# An antibody Fv and its variants against CyaY

The starting design was an antibody Fv modelled against the sheet face and adjoining loops of the iron-sulfur cluster assembly protein CyaY from Buchnera aphidicola. All structures and outcomes here were computed, and none was confirmed by experiment.

Target sequence: MKINQSNFNIIYNKILFNIENYLDNFNSKNDIDYENNYQMMIISFSKTNKIIISKQESLKQIWLATRDNGYHFNYQNSNWICNRSKRNFWSILEESFYLQGKEKVNFKKFLK

Starting design: VH: QVQLVQSGAEVKKPGASVKVSCKASGYTFTSHGIHWVRQAPGQGLEWMGYIDPFDGETKYNEKFRGKATMTSDTSASTAYMELSSLRSDDTAVYYCARQKGGFIYLAYWGQGTTVTVSS VL: DIVMTQSPSTLSASVGDRVTITCKASQDLIFLLAWYQQKPGKAPKLLISDADDLESGVPSRFSGSGSGTEFTLTISSLQPDDFATYFCQQTYDITLTFGQGTKLEIK

Numbering runs sequentially along each chain, and binder residues are marked heavy or light. At the centre, heavy G102 made a backbone-to-backbone hydrogen bond with target T66, while heavy F103 lay across target I52, A65, T66 and R67. Heavy S31, D52 and F54 gathered around target R84, and heavy Y50 and light I94 met target W63. Light I30, F31, L32 and Y92 covered the patch around target M40 and I42, and light D50 formed a salt bridge with target K50.

Each variant was compared with the parent sequence, the best design up to that point.

## 1. Heavy Y50Q

The binder was changed by heavy Y50Q, and predicted binding was impaired. The CDR-H2 tyrosine had rested against target W63, whereas the glutamine variant could not be placed reliably. A flexible amide was probably a poor replacement for a ring beside the indole.

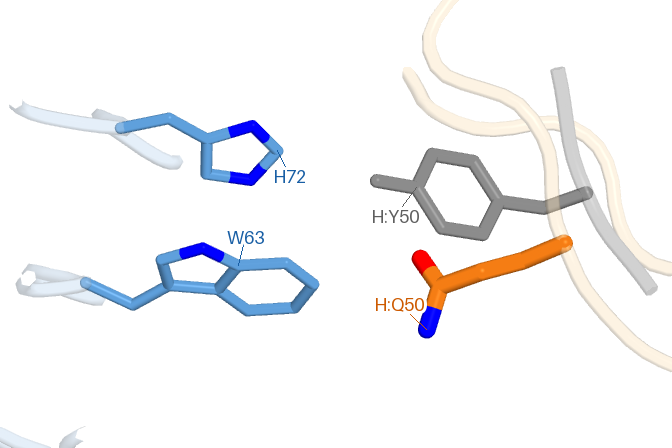
Heavy Y50Q near target W63 and H72, with the old side chain gray, the new one orange and target residues blue. Only one of the repeated predictions is pictured each time, with dashes for its possible hydrogen bonds; the text goes by what most predictions agree on, which may be fewer bonds.

## 2. Heavy S31N

Predicted binding with heavy S31N held. Both residues hydrogen-bonded to target R84 through the CDR-H1 backbone, which may explain why exchanging small polar side chains mattered little. The parent sequence was retained.

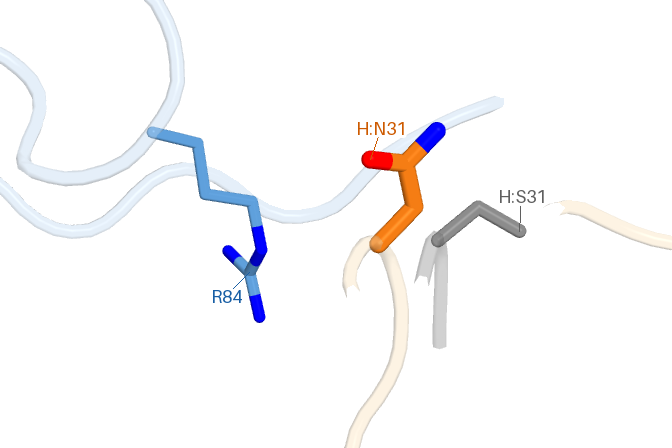
Heavy S31N beside target R84.

## 3. Heavy G102I/F103Y

When heavy G102I/F103Y was introduced, modelled binding declined. These CDR-H3 residues had supplied the backbone bond to target T66 and the ring over target I52 and A65; the variant had no dependable binding orientation. Added bulk may have crowded this close approach, though either substitution could have been responsible.

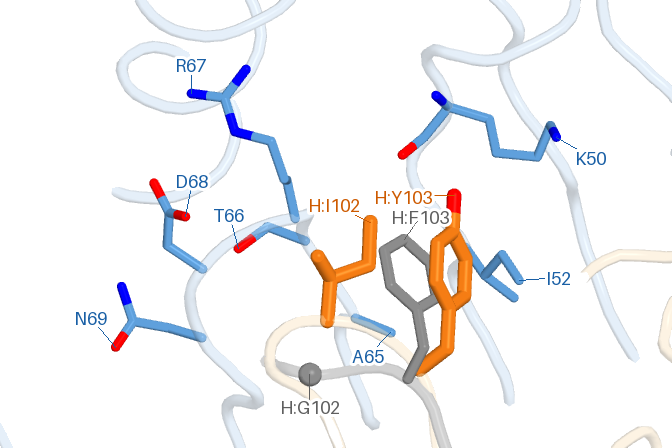
Heavy G102I/F103Y laid onto the parent's pose, near target I52, A65, T66 and R67.

## 4. Heavy G102Y/light D50Y

Heavy G102Y/light D50Y was applied, and weaker predicted binding followed. The variant could not be positioned with confidence. It put a large ring where glycine had approached target T66 and removed the CDR-L2 charge paired with target K50, so crowding and a lost salt bridge were both plausible causes.

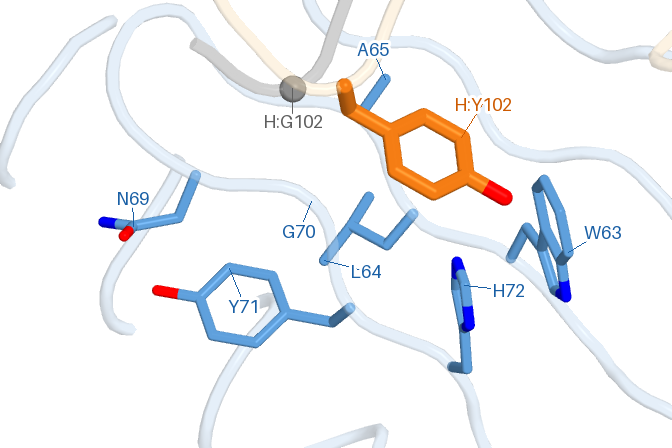
Heavy G102Y laid onto the parent's pose, near target W63, A65, N69 and G70.

## 5. Heavy E57Q

Predicted binding with heavy E57Q improved greatly. The CDR-H2 glutamate had hydrogen-bonded to target Q61 and H72. Glutamine kept the first bond, gave up the second and settled against target L59. A neutral amide probably cost less to shield from water beside a leucine than a carboxylate did. This variant became the parent sequence.

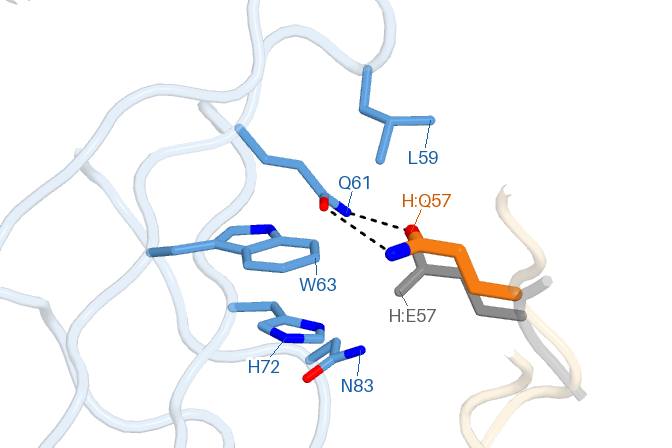
Heavy E57Q among target L59, Q61, W63 and H72.

## 6. Heavy F54D/light D52W

When heavy F54D/light D52W entered the parent sequence, computed binding fell sharply. Heavy F54 had leaned on target N83 and R84, and light D52 had formed a salt bridge with target K47. No reliable complex emerged for the variant, and the loss of the ring could not be separated from the loss of the charge.

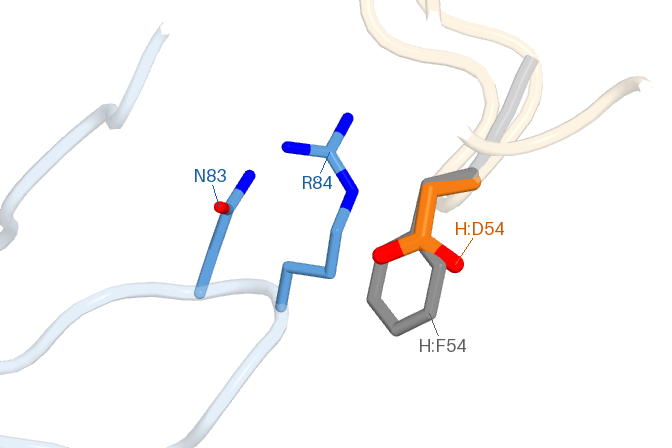
Heavy F54D laid onto the parent's pose, beside target N83 and R84.

## 7. Heavy S31K/light D53I

The binder received heavy S31K/light D53I, and predicted binding was enhanced. Heavy S31 had only grazed target R84 in the parent, and lysine made similarly faint contact with target D68, N69 and R84. Light D53 had brushed target T48, whereas isoleucine nestled against target K47 and T48. Contact with their nonpolar portions may have helped, although neither substitution was tested alone. Both were carried forward.

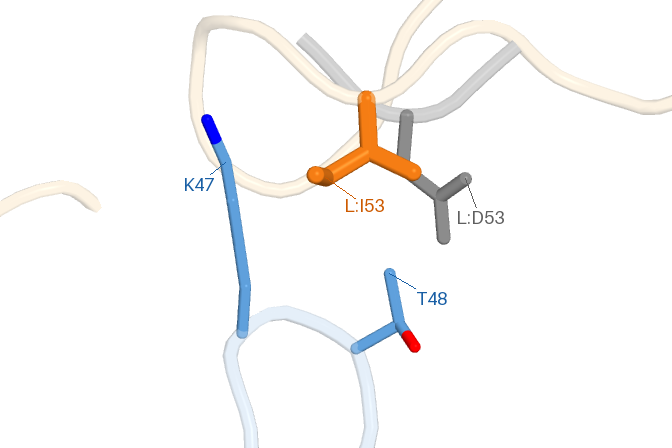
Light D53I beside target K47 and T48.

## 8. Heavy F54W/light Y92L

Modelled binding with heavy F54W/light Y92L worsened greatly. Tryptophan preserved the contact with target R84 and reached target N83, hydrogen-bonding to its backbone. In CDR-L3, leucine still touched target M40 but lacked the tyrosine's bond to target N37, and light L32 parted from target I52. The light-chain losses may have outweighed the new contacts, or the larger indole may have carried its own cost.

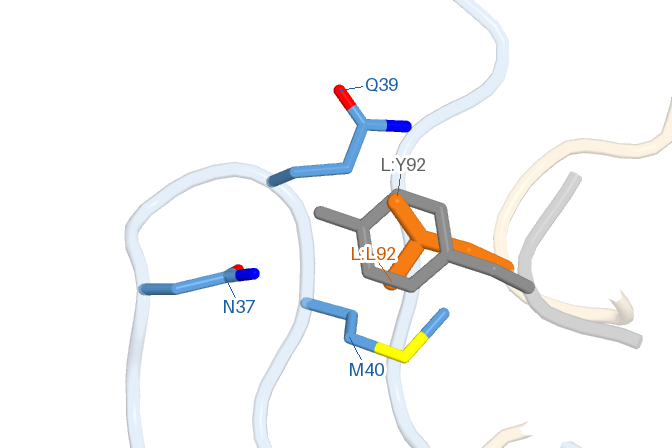
Light Y92L near target N37, Q39 and M40.

## 9. Heavy K31D/G102Y

When heavy K31D/G102Y was introduced, predicted binding declined steeply. Lysine had skimmed target D68, N69 and R84, while glycine had bonded to the backbones of target T66 and N69. The variant's placement was uncertain. Tyrosine may have obstructed the backbone pairing, and aspartate may have been repelled by target D68.

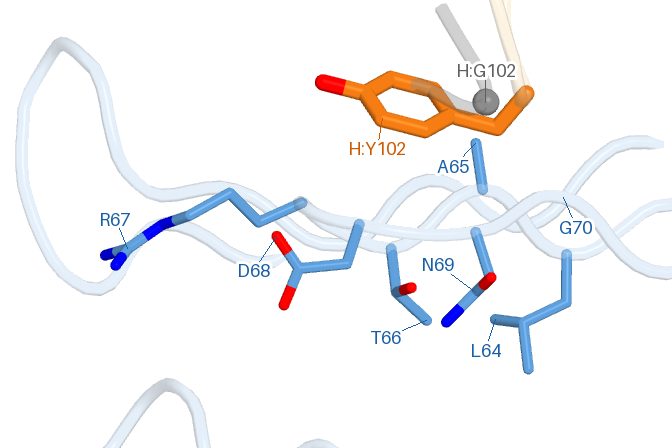
Heavy G102Y near target A65, T66, N69 and G70.

## 10. Heavy Y105V/light I94L

The binder was altered by heavy Y105V/light I94L, and stronger predicted binding followed. Heavy Y105 had hydrogen-bonded to target K50; valine made no persistent contact, and heavy F103 also left that lysine. Light L94 kept the isoleucine's contact with target W63 and added target Q56, while light I30 reached target M40. A better-seated light chain may have compensated for the CDR-H3 losses. The credit belonged to the pair, and both joined the parent sequence.

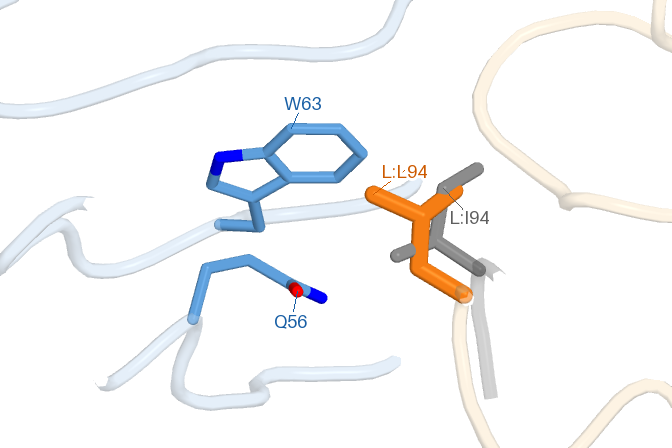
Light I94L beside target Q56 and W63.

## 11. Heavy F54Y/G102L

Computed binding with heavy F54Y/G102L was much worse. Phenylalanine had lain against target R84 and glycine had paired with target T66 and N69, but the variant gave no trustworthy arrangement. Crowding by leucine would fit the earlier glycine replacements, though the added hydroxyl could also have contributed.

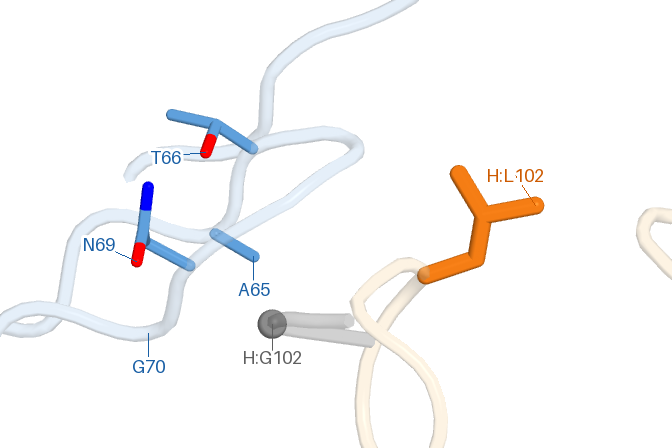
Heavy G102L laid onto the parent's pose, near target A65, T66, N69 and G70.

## 12. Heavy Y50I/light Y92F

When heavy Y50I/light Y92F entered the parent sequence, predicted binding declined. Isoleucine failed to maintain the tyrosine's contact with target W63. Phenylalanine still covered target Q39 and M40 but had no hydroxyl for target N37. Either loss could have mattered. Elsewhere, heavy F103 regained target K50 and light I30 left target M40.

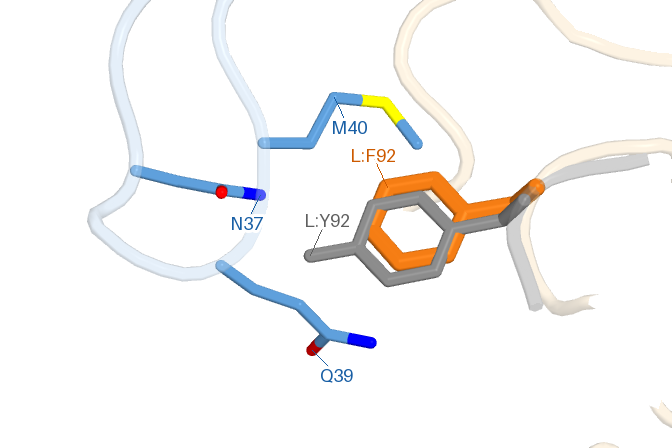
Light Y92F near target N37, Q39 and M40.

## 13. Light F31Y/L94P

The binder was changed by light F31Y/L94P, with no net effect on predicted binding. Tyrosine preserved the contacts with target I42 and K50, and proline those with target Q56 and W63, suggesting some latitude at both sites. Heavy F103 gained target K50, while heavy Q57 lost target L59 and light I30 lost target M40, so those two contacts appeared dispensable here. Neither substitution was kept.

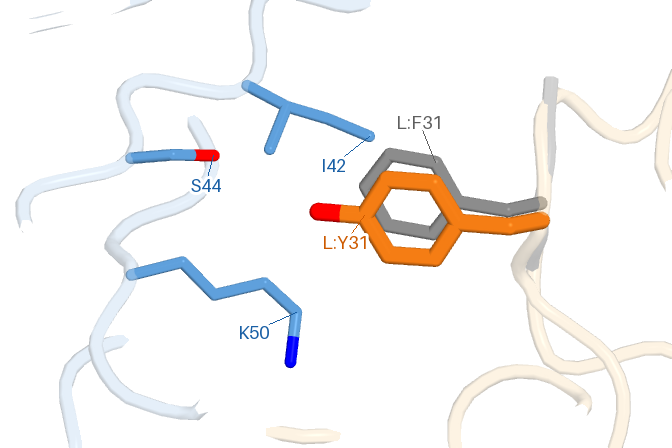
Light F31Y near target I42, S44 and K50.

## 14. Heavy K31Y/light Y92V

Modelled binding with heavy K31Y/light Y92V worsened. Heavy Y31 pressed against target R84, which lysine had only brushed, but that arginine lost its salt bridge with heavy D52 and its bond to the heavy T30 backbone. Light V92 retained target M40 without reaching target N37 or Q39. Disrupted polar contacts at either site could have explained the decline.

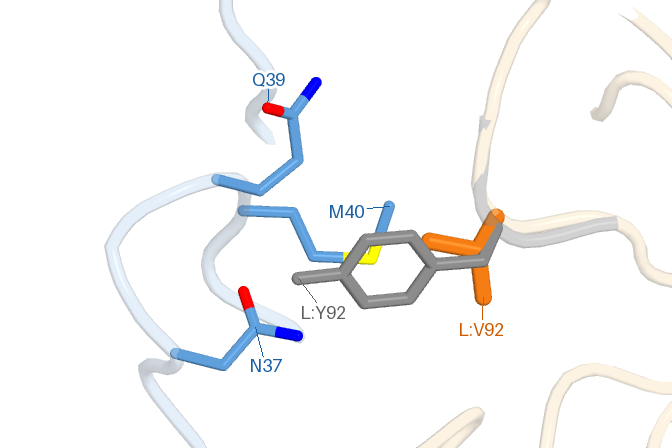
Light Y92V near target N37, Q39 and M40.

## 15. Heavy F103P

When heavy F103P was introduced, predicted binding dropped sharply. The ring had spanned target I52, A65, T66 and R67, whereas proline scarcely reached target A65 and T66. Heavy G102 lost its backbone bond to target N69, and new bonds from heavy K31 to target N69 and R84 did not compensate. Proline probably both stripped away nonpolar contact and distorted the loop.

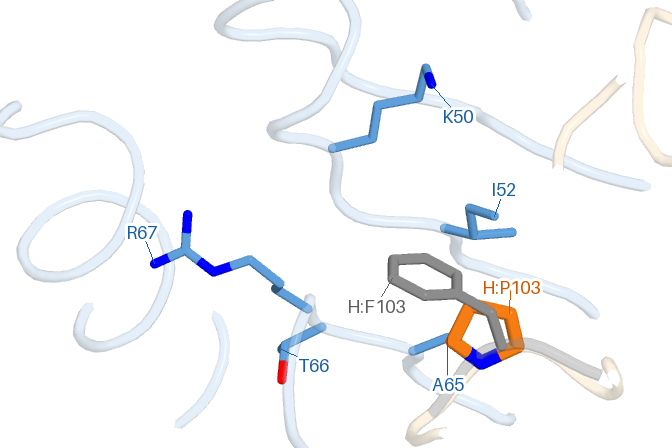
Heavy F103P among target I52, A65, T66 and R67.

## 16. Heavy K31Y/light F31P

The binder received heavy K31Y/light F31P, and predicted binding was impaired. Tyrosine again replaced the lysine's faint contacts by lying against target R84, which again lost its bonds to heavy T30 and D52. In CDR-L1, proline gave up the ring's contacts with target I42 and K50. Both changes were plausible liabilities, and the parent sequence stood.

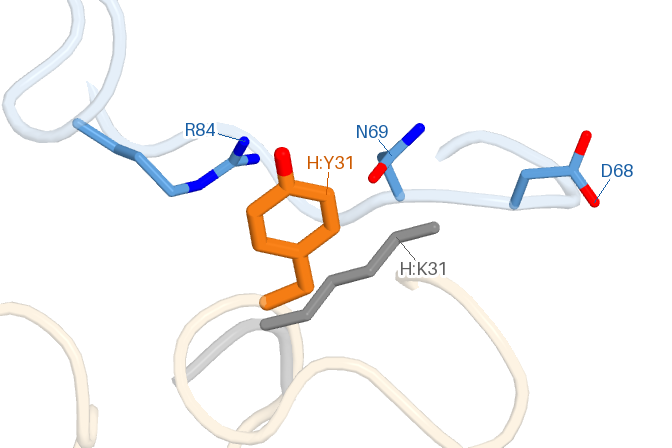
Heavy K31Y near target D68, N69 and R84.

## What the predictions favored

The best design carried heavy S31K/E57Q/Y105V and light D53I/I94L. Its interface was modelled with confidence, and its predicted binding far exceeded that of the start.

Final design: VH: QVQLVQSGAEVKKPGASVKVSCKASGYTFTKHGIHWVRQAPGQGLEWMGYIDPFDGQTKYNEKFRGKATMTSDTSASTAYMELSSLRSDDTAVYYCARQKGGFIVLAYWGQGTTVTVSS VL: DIVMTQSPSTLSASVGDRVTITCKASQDLIFLLAWYQQKPGKAPKLLISDADILESGVPSRFSGSGSGTEFTLTISSLQPDDFATYFCQQTYDLTLTFGQGTKLEIK

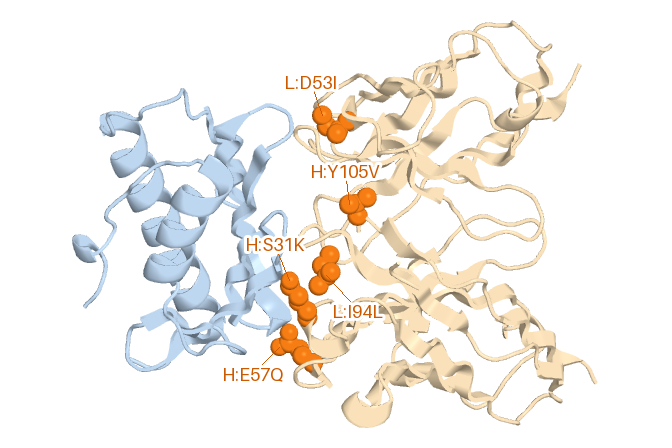
The final complex, with the target pale blue, the binder pale orange and side chains that differ from the start as orange spheres.

At the centre, the predictions favored glycine at heavy 102, pairing with the backbones of target T66 and N69, and phenylalanine at heavy 103 over target I52 and A65. They preferred tyrosine at heavy 50 against target W63 and, in the only gain traced to a single substitution, neutral glutamine over glutamate at heavy 57. Around target R84, the best design retained heavy D52 for charge and heavy F54 for packing.

On the light chain, where the evidence came from paired substitutions, the favored arrangement had nonpolar residues at light 30 to 32 over target M40 and I42, and tyrosine at light 92 bonding to target N37. Light D50 and D52 paired with target K50 and K47, with nonpolar light I53 alongside. Light 31 accepted phenylalanine or tyrosine, and light 94 leucine or proline.

The predictions disfavored proline at heavy 103 and every variant that added bulk at heavy 102 or replaced heavy Y50, heavy F54 or light Y92. Variants that removed the light-chain salt bridges, or placed tyrosine at heavy 31 or proline at light 31, also fared worse. Most of these cautions rested on double substitutions, but together they suggested that a new contact seldom repaid the loss of an established ring contact or salt bridge.